The target was a response regulator transcription factor from a Flavobacteriales bacterium, or possibly just one domain of that protein. The site spanned helices, a strand and nearby loops, offering a broad hydrophobic surface along with several charged and polar residues.

Target sequence: MPAILNAEQSMVYCVIIEDQPAAAEVIQHILDKNFTDLKVAGIARNSEEGVKLIRSKSPDLVLTDVELPGGSGFDVLNMTSDQFY

The binder was a nanobody of 124 residues, which began as: QVQLQESGGGLVQTGGSLRLSCKASGRFHNLLDMAWSRQAPGKQREFVASIDWSDSDTYYSGSVKGRFTVSRDNAKETVYLQMNDLKPEDSAVYYCAAVEDLFFPGSPFIQIYWGRGTQVTVSS

The two are predicted to dock like this:
Amino acid sequence: MPAILNAEQSMVYCVIIEDQPAAAEVIQHILDKNFTDLKVAGIARNSEEGVKLIRSKSPDLVLTDVELPGGSGFDVLNMTSDQFY
Amino acid sequence: QVQLQESGGGLVQTGGSLRLSCKASGRFHNLLDMAWSRQAPGKQREFVASIDWSDSDTYYSGSVKGRFTVSRDNAKETVYLQMNDLKPEDSAVYYCAAVEDLFFPGSPFIQIYWGRGTQVTVSS
């Protein structure tokens, strides 16, 4: 379970799924505040791209917008849950 | 689903004050942060202020520190932004954001919600 990420000394790899590039600074601030030693492994701009990126990068953490082109954050979770649970 | 609703925007003169509020409709599973951002025409959306929901620690961008105060309602998922000594460069659409663990605390999935924005216009 990656739930212990803030207590670990190892790097946390995160995938971001956000269709608005203007939101990137705000998202980065939130990630930096909540996690130490975090690296963004990639940014996807829709649900389909997000699923592919999660499968290829095997991140510890996914930050997703609730509403995405082509689906929702729930769709991404459902299609990638086997990589986390 | 949770929706965020900003209010309190409007037209104000330089040196004036406004108080924004952002109310969540519904309940979060595990709220981590609520935050304010803003976007002026032709510029990227920038971070303004945030409040950590676990300990109420606050964070500010350098451009607003000392003039703006973020606060929360202890009983509700509501955040406020008190904006004092407003300047024309503060004119923007102000957006509320909320970030939570999806489903359970410590989930590998974090979800961000964006409000629809409220316009603040500071005249000379």

All structures and binding effects described here were computed with a model, and none was measured. Residues are numbered sequentially along each chain, without an antibody numbering scheme.

In the starting model, the nanobody's CDR3 loop lay along the target's strand, with binder residues P108, I110 and L112's position, then occupied by I112, hydrogen bonding through their backbones to target V62, T64 and V66. Residues from CDR1, CDR2 and the framework met the target helix running from A22 to N34. Each trial made one replacement in the best design so far, called the reference, and was judged against it.

The first trial was I112L, in CDR3, and predicted binding became stronger. The isoleucine had rested against target L63 and D65 while its backbone paired with T64 and V66. Leucine kept all of this and also reached target I27 on the helix, while neighboring binder Q111 gained contact with target G73. Leucine branches farther from the backbone than isoleucine, a shape that probably suited the space between strand and helix. This design became the reference.

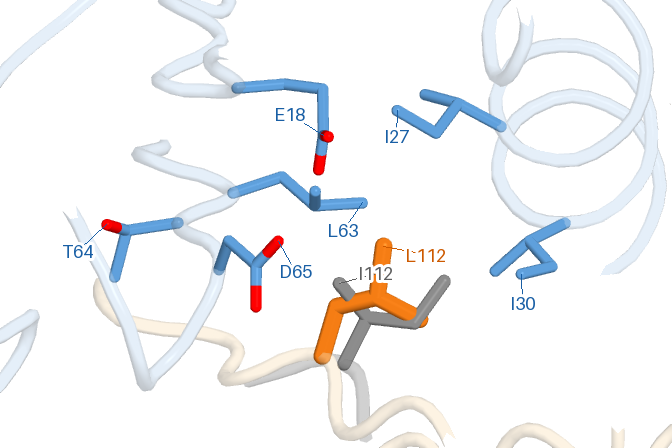
I112L among target I27, I30, L63, T64 and D65, with the old side chain in gray, the new one in orange and target residues in blue. Dashes in these pictures mark polar contacts in a single prediction; only those that persist from model to model count as bonds in the text.

With P108M, also in CDR3, predicted binding stayed about the same. Proline had made a backbone hydrogen bond with target V62 and leaned on F84 and Y85. Methionine preserved the bond and the F84 contact but lost Y85, while binder F109 picked up target T64 and V76. The gains and losses may have balanced, and proline was retained.

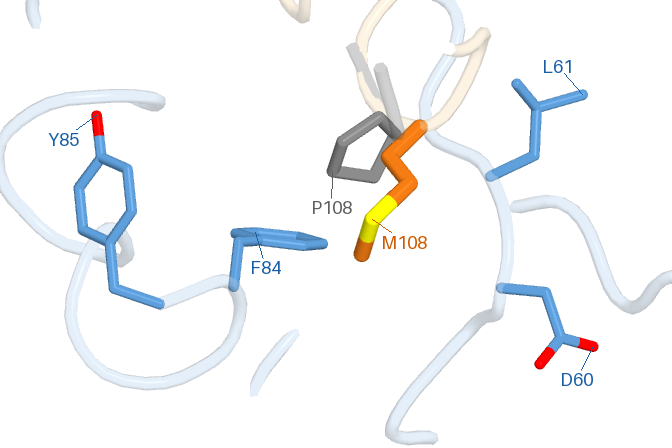
P108M beside target D60, L61, F84 and Y85.

The CDR2 replacement S50N left predicted binding essentially unchanged. Serine had hydrogen bonded to target H29, whereas asparagine only grazed K33. The backbone hydrogen bond from binder F47 to target E25 also disappeared. Apparently the interface could absorb these losses, but with nothing gained, the reference kept its serine.

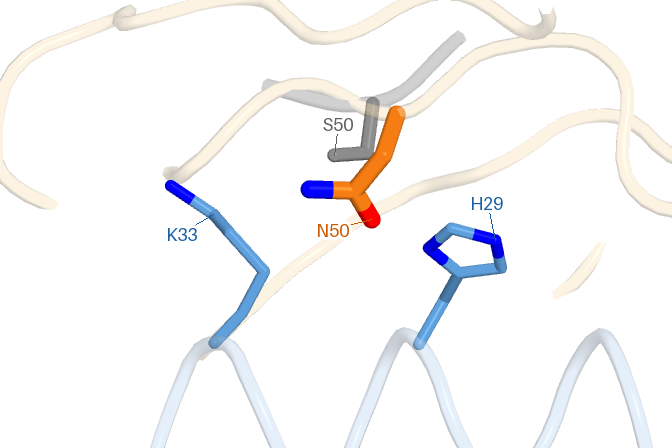
S50N with target H29 and K33.

S107D, in CDR3, made predicted binding much weaker. The serine had only brushed target L61 and Y85, yet with aspartate the model could not place the binder reliably, so there were no trustworthy new contacts to inspect. One possible cause was repulsion between the added negative charge and nearby target D60. The replacement was discarded.

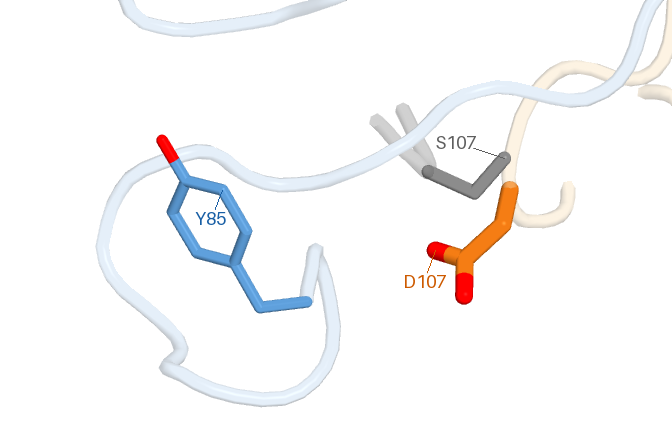
S107D next to target Y85.

Predicted binding held steady with F103L, another CDR3 replacement. Phenylalanine had lain against target L77, while the smaller leucine found no consistent partner on the target. That suggested the aromatic ring contributed little overall, even though it touched a hydrophobic residue. The reference did not change.

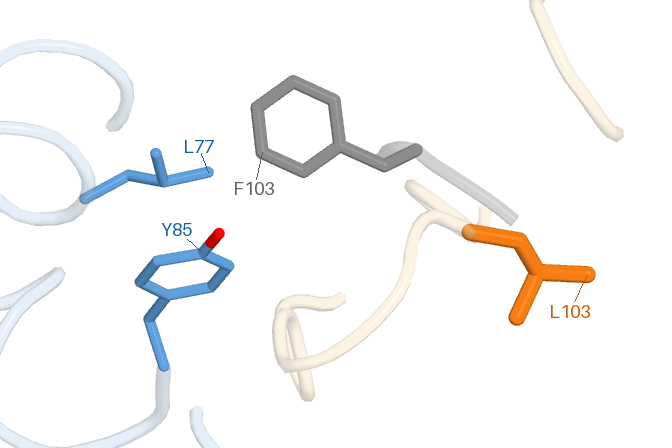
F103L near target L77 and Y85.

Shortening a CDR3 side chain with I110V led to weaker predicted binding. Isoleucine had nestled among target F35, L61 and L63. Valine maintained the backbone hydrogen bonds to V62 and T64, but of that hydrophobic cluster it reached only L63. Binder Q111 also lost touch with target G73. Valine is one carbon smaller and probably left the pocket underfilled, so isoleucine stayed.

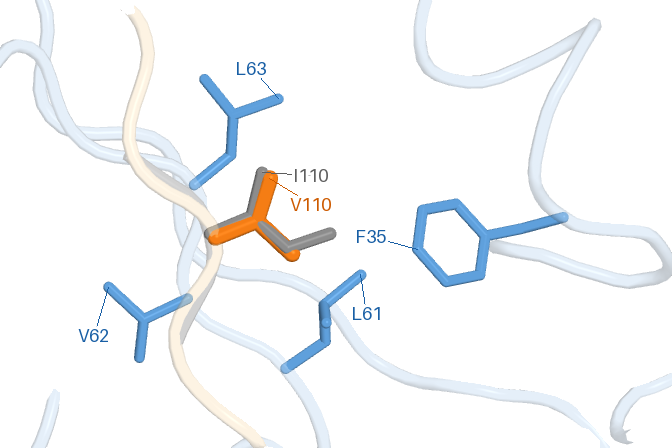
I110V with target F35, L61, V62 and L63.

Back in CDR2, S50H gave weaker predicted binding. Histidine traded serine's hydrogen bond to target H29 for packing against K33. Elsewhere, binder D33 lost its salt bridge to that same lysine, and binder R45 lost a backbone hydrogen bond with target A22. The bulky ring may have disturbed the polar contacts along the helix, a cost that separating the like charges of binder E46 and target E25 did not seem to repay. Histidine was not carried forward.

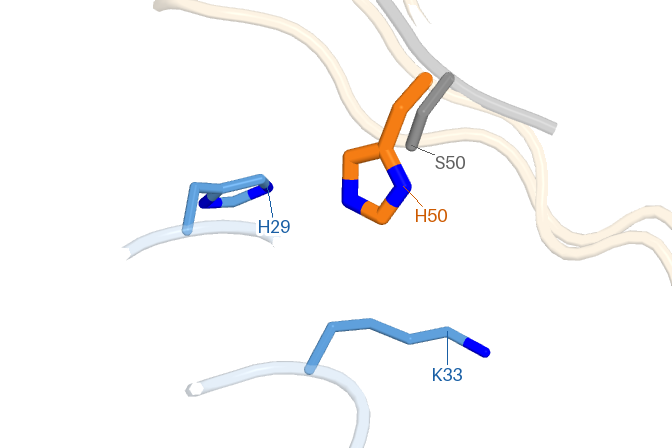
S50H alongside target H29 and K33.

F104Y added a hydroxyl group to a CDR3 ring and made no appreciable difference to predicted binding. Phenylalanine had sat against target Y85, while tyrosine made only glancing contact with L77. The Y85 contact from this position therefore seemed dispensable, although the hydroxyl offered no evident benefit. The reference kept F104.

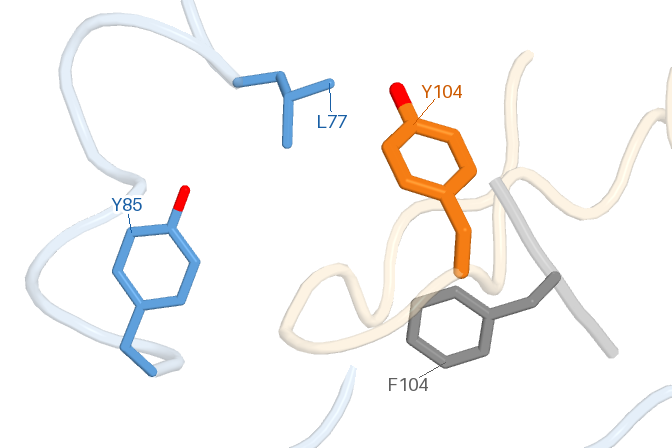
F104Y shown with target L77 and Y85.

After F103V, predicted binding was again close to that of the reference. In place of phenylalanine's packing against target L77, valine just skimmed L77 and Y85. Together with the leucine result, this implied that binder position 103 did not need a large side chain. Valine was not adopted.

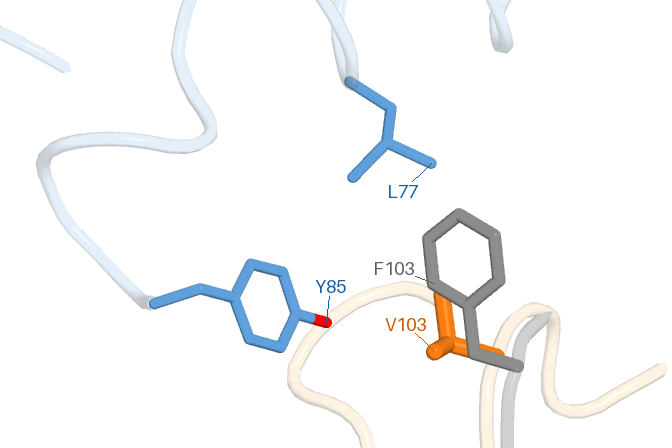
F103V beside target L77 and Y85.

The next trial, P108V, produced much weaker predicted binding. Valine touched target L61 but lacked proline's backbone hydrogen bond to V62 and its contacts with F84 and Y85. The surrounding loop changed partners too: binder F104, S107 and F109 gained contacts, while F103 and Q111 lost some. Since methionine had been tolerated and had kept the V62 bond, proline itself was not essential. More likely, valine's branching close to the backbone upset the pairing with the target's strand. Proline remained.

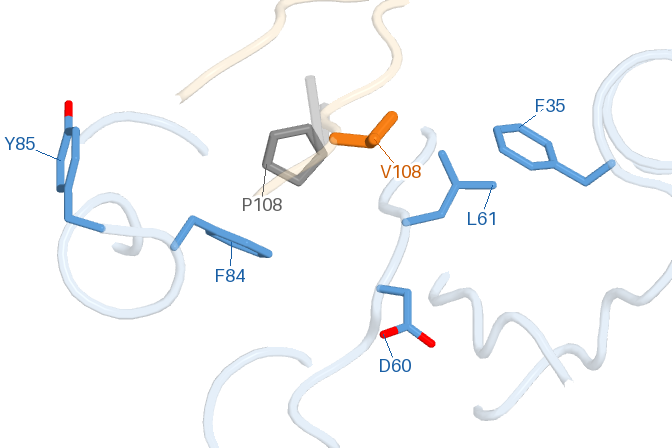
P108V among target F35, D60, L61, F84 and Y85.

With S107R, predicted binding was stronger. Where serine had hardly engaged the target, arginine lay against D60 and F84 and hydrogen bonded to the backbone of Q83. Binder P108 shifted from target F84 and Y85 to F35 and L61, and binder F103 moved from target L77 to F84. A long, positively charged hydrogen bond donor plausibly suited this acidic spot with its available backbone carbonyls, which would also fit the earlier aspartate result. S107R joined I112L in the reference.

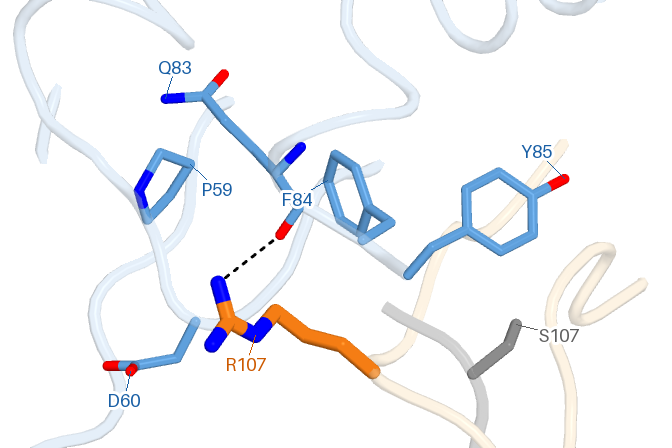
S107R with target P59, D60, Q83, F84 and Y85.

In CDR1, D33I left predicted binding far weaker. The binder's aspartate had formed a salt bridge with target K33 and a hydrogen bond with N34, neither of which an isoleucine side chain can make. The variant yielded no dependable bound arrangement, so the loss of those interactions was a likely explanation that could not be checked structurally. Aspartate was kept.

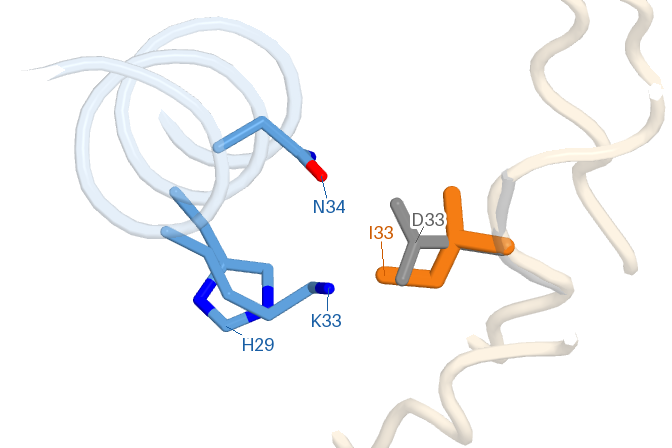
D33I, overlaid on the earlier design's pose, with target H29, K33 and N34.

Reversing the charge at binder position 107 with R107E made predicted binding much weaker. Arginine had engaged target D60, Q83 and F84, but with glutamate the model did not settle on a credible complex. Both acidic residues tried here had now fared poorly despite their different lengths, supporting the idea of repulsion near target D60. The reference held on to arginine.

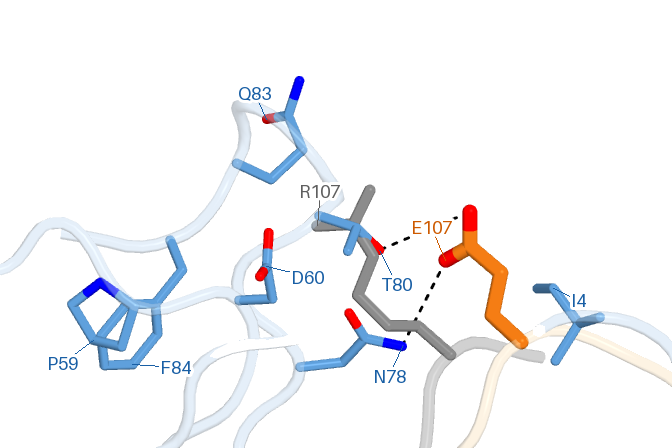
R107E near target P59, D60, N78, T80, Q83 and F84.

F103G removed a CDR3 side chain altogether, and predicted binding grew stronger. In the reference, phenylalanine had contacted target F84 and Y85, whereas glycine scarcely reached Y85. Its neighbors took up that tyrosine instead: binder F104 and R107 packed against it, and the backbone of P108 hydrogen bonded to it. Binder R107 gave up packing with target D60, as did binder F109 with target F84.

Glycine may have supplied room or flexibility for the loop to settle around target Y85. Leucine and valine had brought no such gain, though they were tried before R107 was present, so the comparison was imperfect. F103G was carried into the reference.

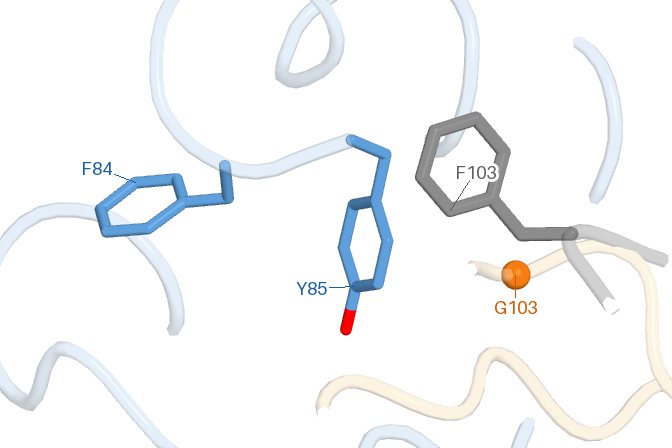
F103G next to target F84 and Y85.

Predicted binding was weaker with S50Q in CDR2. Glutamine exchanged serine's hydrogen bond to target H29 for one to the backbone of V26, and it packed against both residues. Binder D33, A35 and F47 also gained packing on the helix, but D33 lost its salt bridge to target K33 and its hydrogen bond to N34. Histidine had also cost that salt bridge, while the tolerated asparagine had spared it. Larger residues at position 50 thus seemed to interfere with a more valuable interaction nearby, and serine stayed.

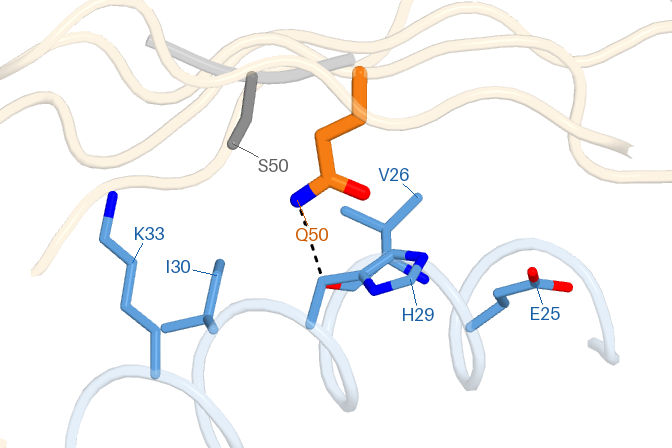
S50Q among target E25, V26, H29, I30 and K33.

Enlarging a CDR3 aromatic ring with F109W resulted in much weaker predicted binding. Phenylalanine had occupied a pocket formed by target V62, T64, G73, V76, L77 and Y85. Tryptophan kept most of these partners, adding I54 and F84 while losing G73 and Y85. Meanwhile, binder L102 came away from target F74 and L77. The larger ring may have displaced the rest of the loop, although the contacts alone did not explain the size of the drop. The replacement was set aside.

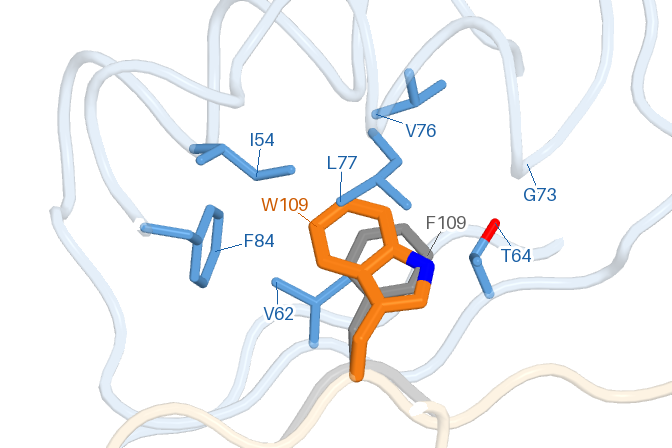
F109W with target I54, V62, T64, G73, V76, L77 and F84.

The best design overall combined I112L, S107R and F103G, all in CDR3. Its predicted binding was much stronger than that of the starting nanobody, and its interface was modelled with confidence.

Final sequence: QVQLQESGGGLVQTGGSLRLSCKASGRFHNLLDMAWSRQAPGKQREFVASIDWSDSDTYYSGSVKGRFTVSRDNAKETVYLQMNDLKPEDSAVYYCAAVEDLGFPGRPFIQLYWGRGTQVTVSS

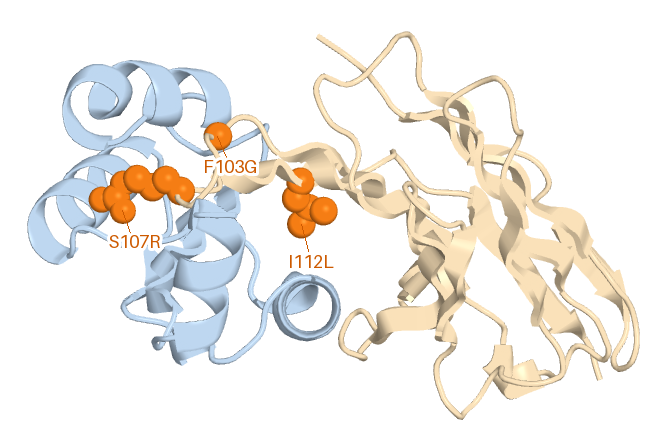
The whole final complex, with the target in pale blue, the binder in pale orange and the side chains that differ from the start as orange spheres.

For this target, the predictions favored a CDR3 whose backbone paired with target V62, T64 and V66 through binder positions 108, 110 and 112, supported by closely fitted hydrophobic side chains. That meant proline or methionine at 108, phenylalanine at 109, isoleucine at 110 to reach target F35 and L61, and leucine at 112 to reach target I27. Earlier in the binder's loop, they favored arginine at 107, which in the final model hydrogen bonded to the backbones of target P59 and F84, together with glycine at 103. Position 104 accepted either phenylalanine or tyrosine. On the helix side, they favored aspartate at binder position 33, facing target K33 and N34, and a small polar residue at binder position 50.

The binder changes to avoid, according to the same predictions, were a negative charge at 107, valine at 108 or 110, tryptophan at 109, a hydrophobic residue such as isoleucine at 33, and side chains at 50 large enough to disturb the salt bridge between binder D33 and target K33.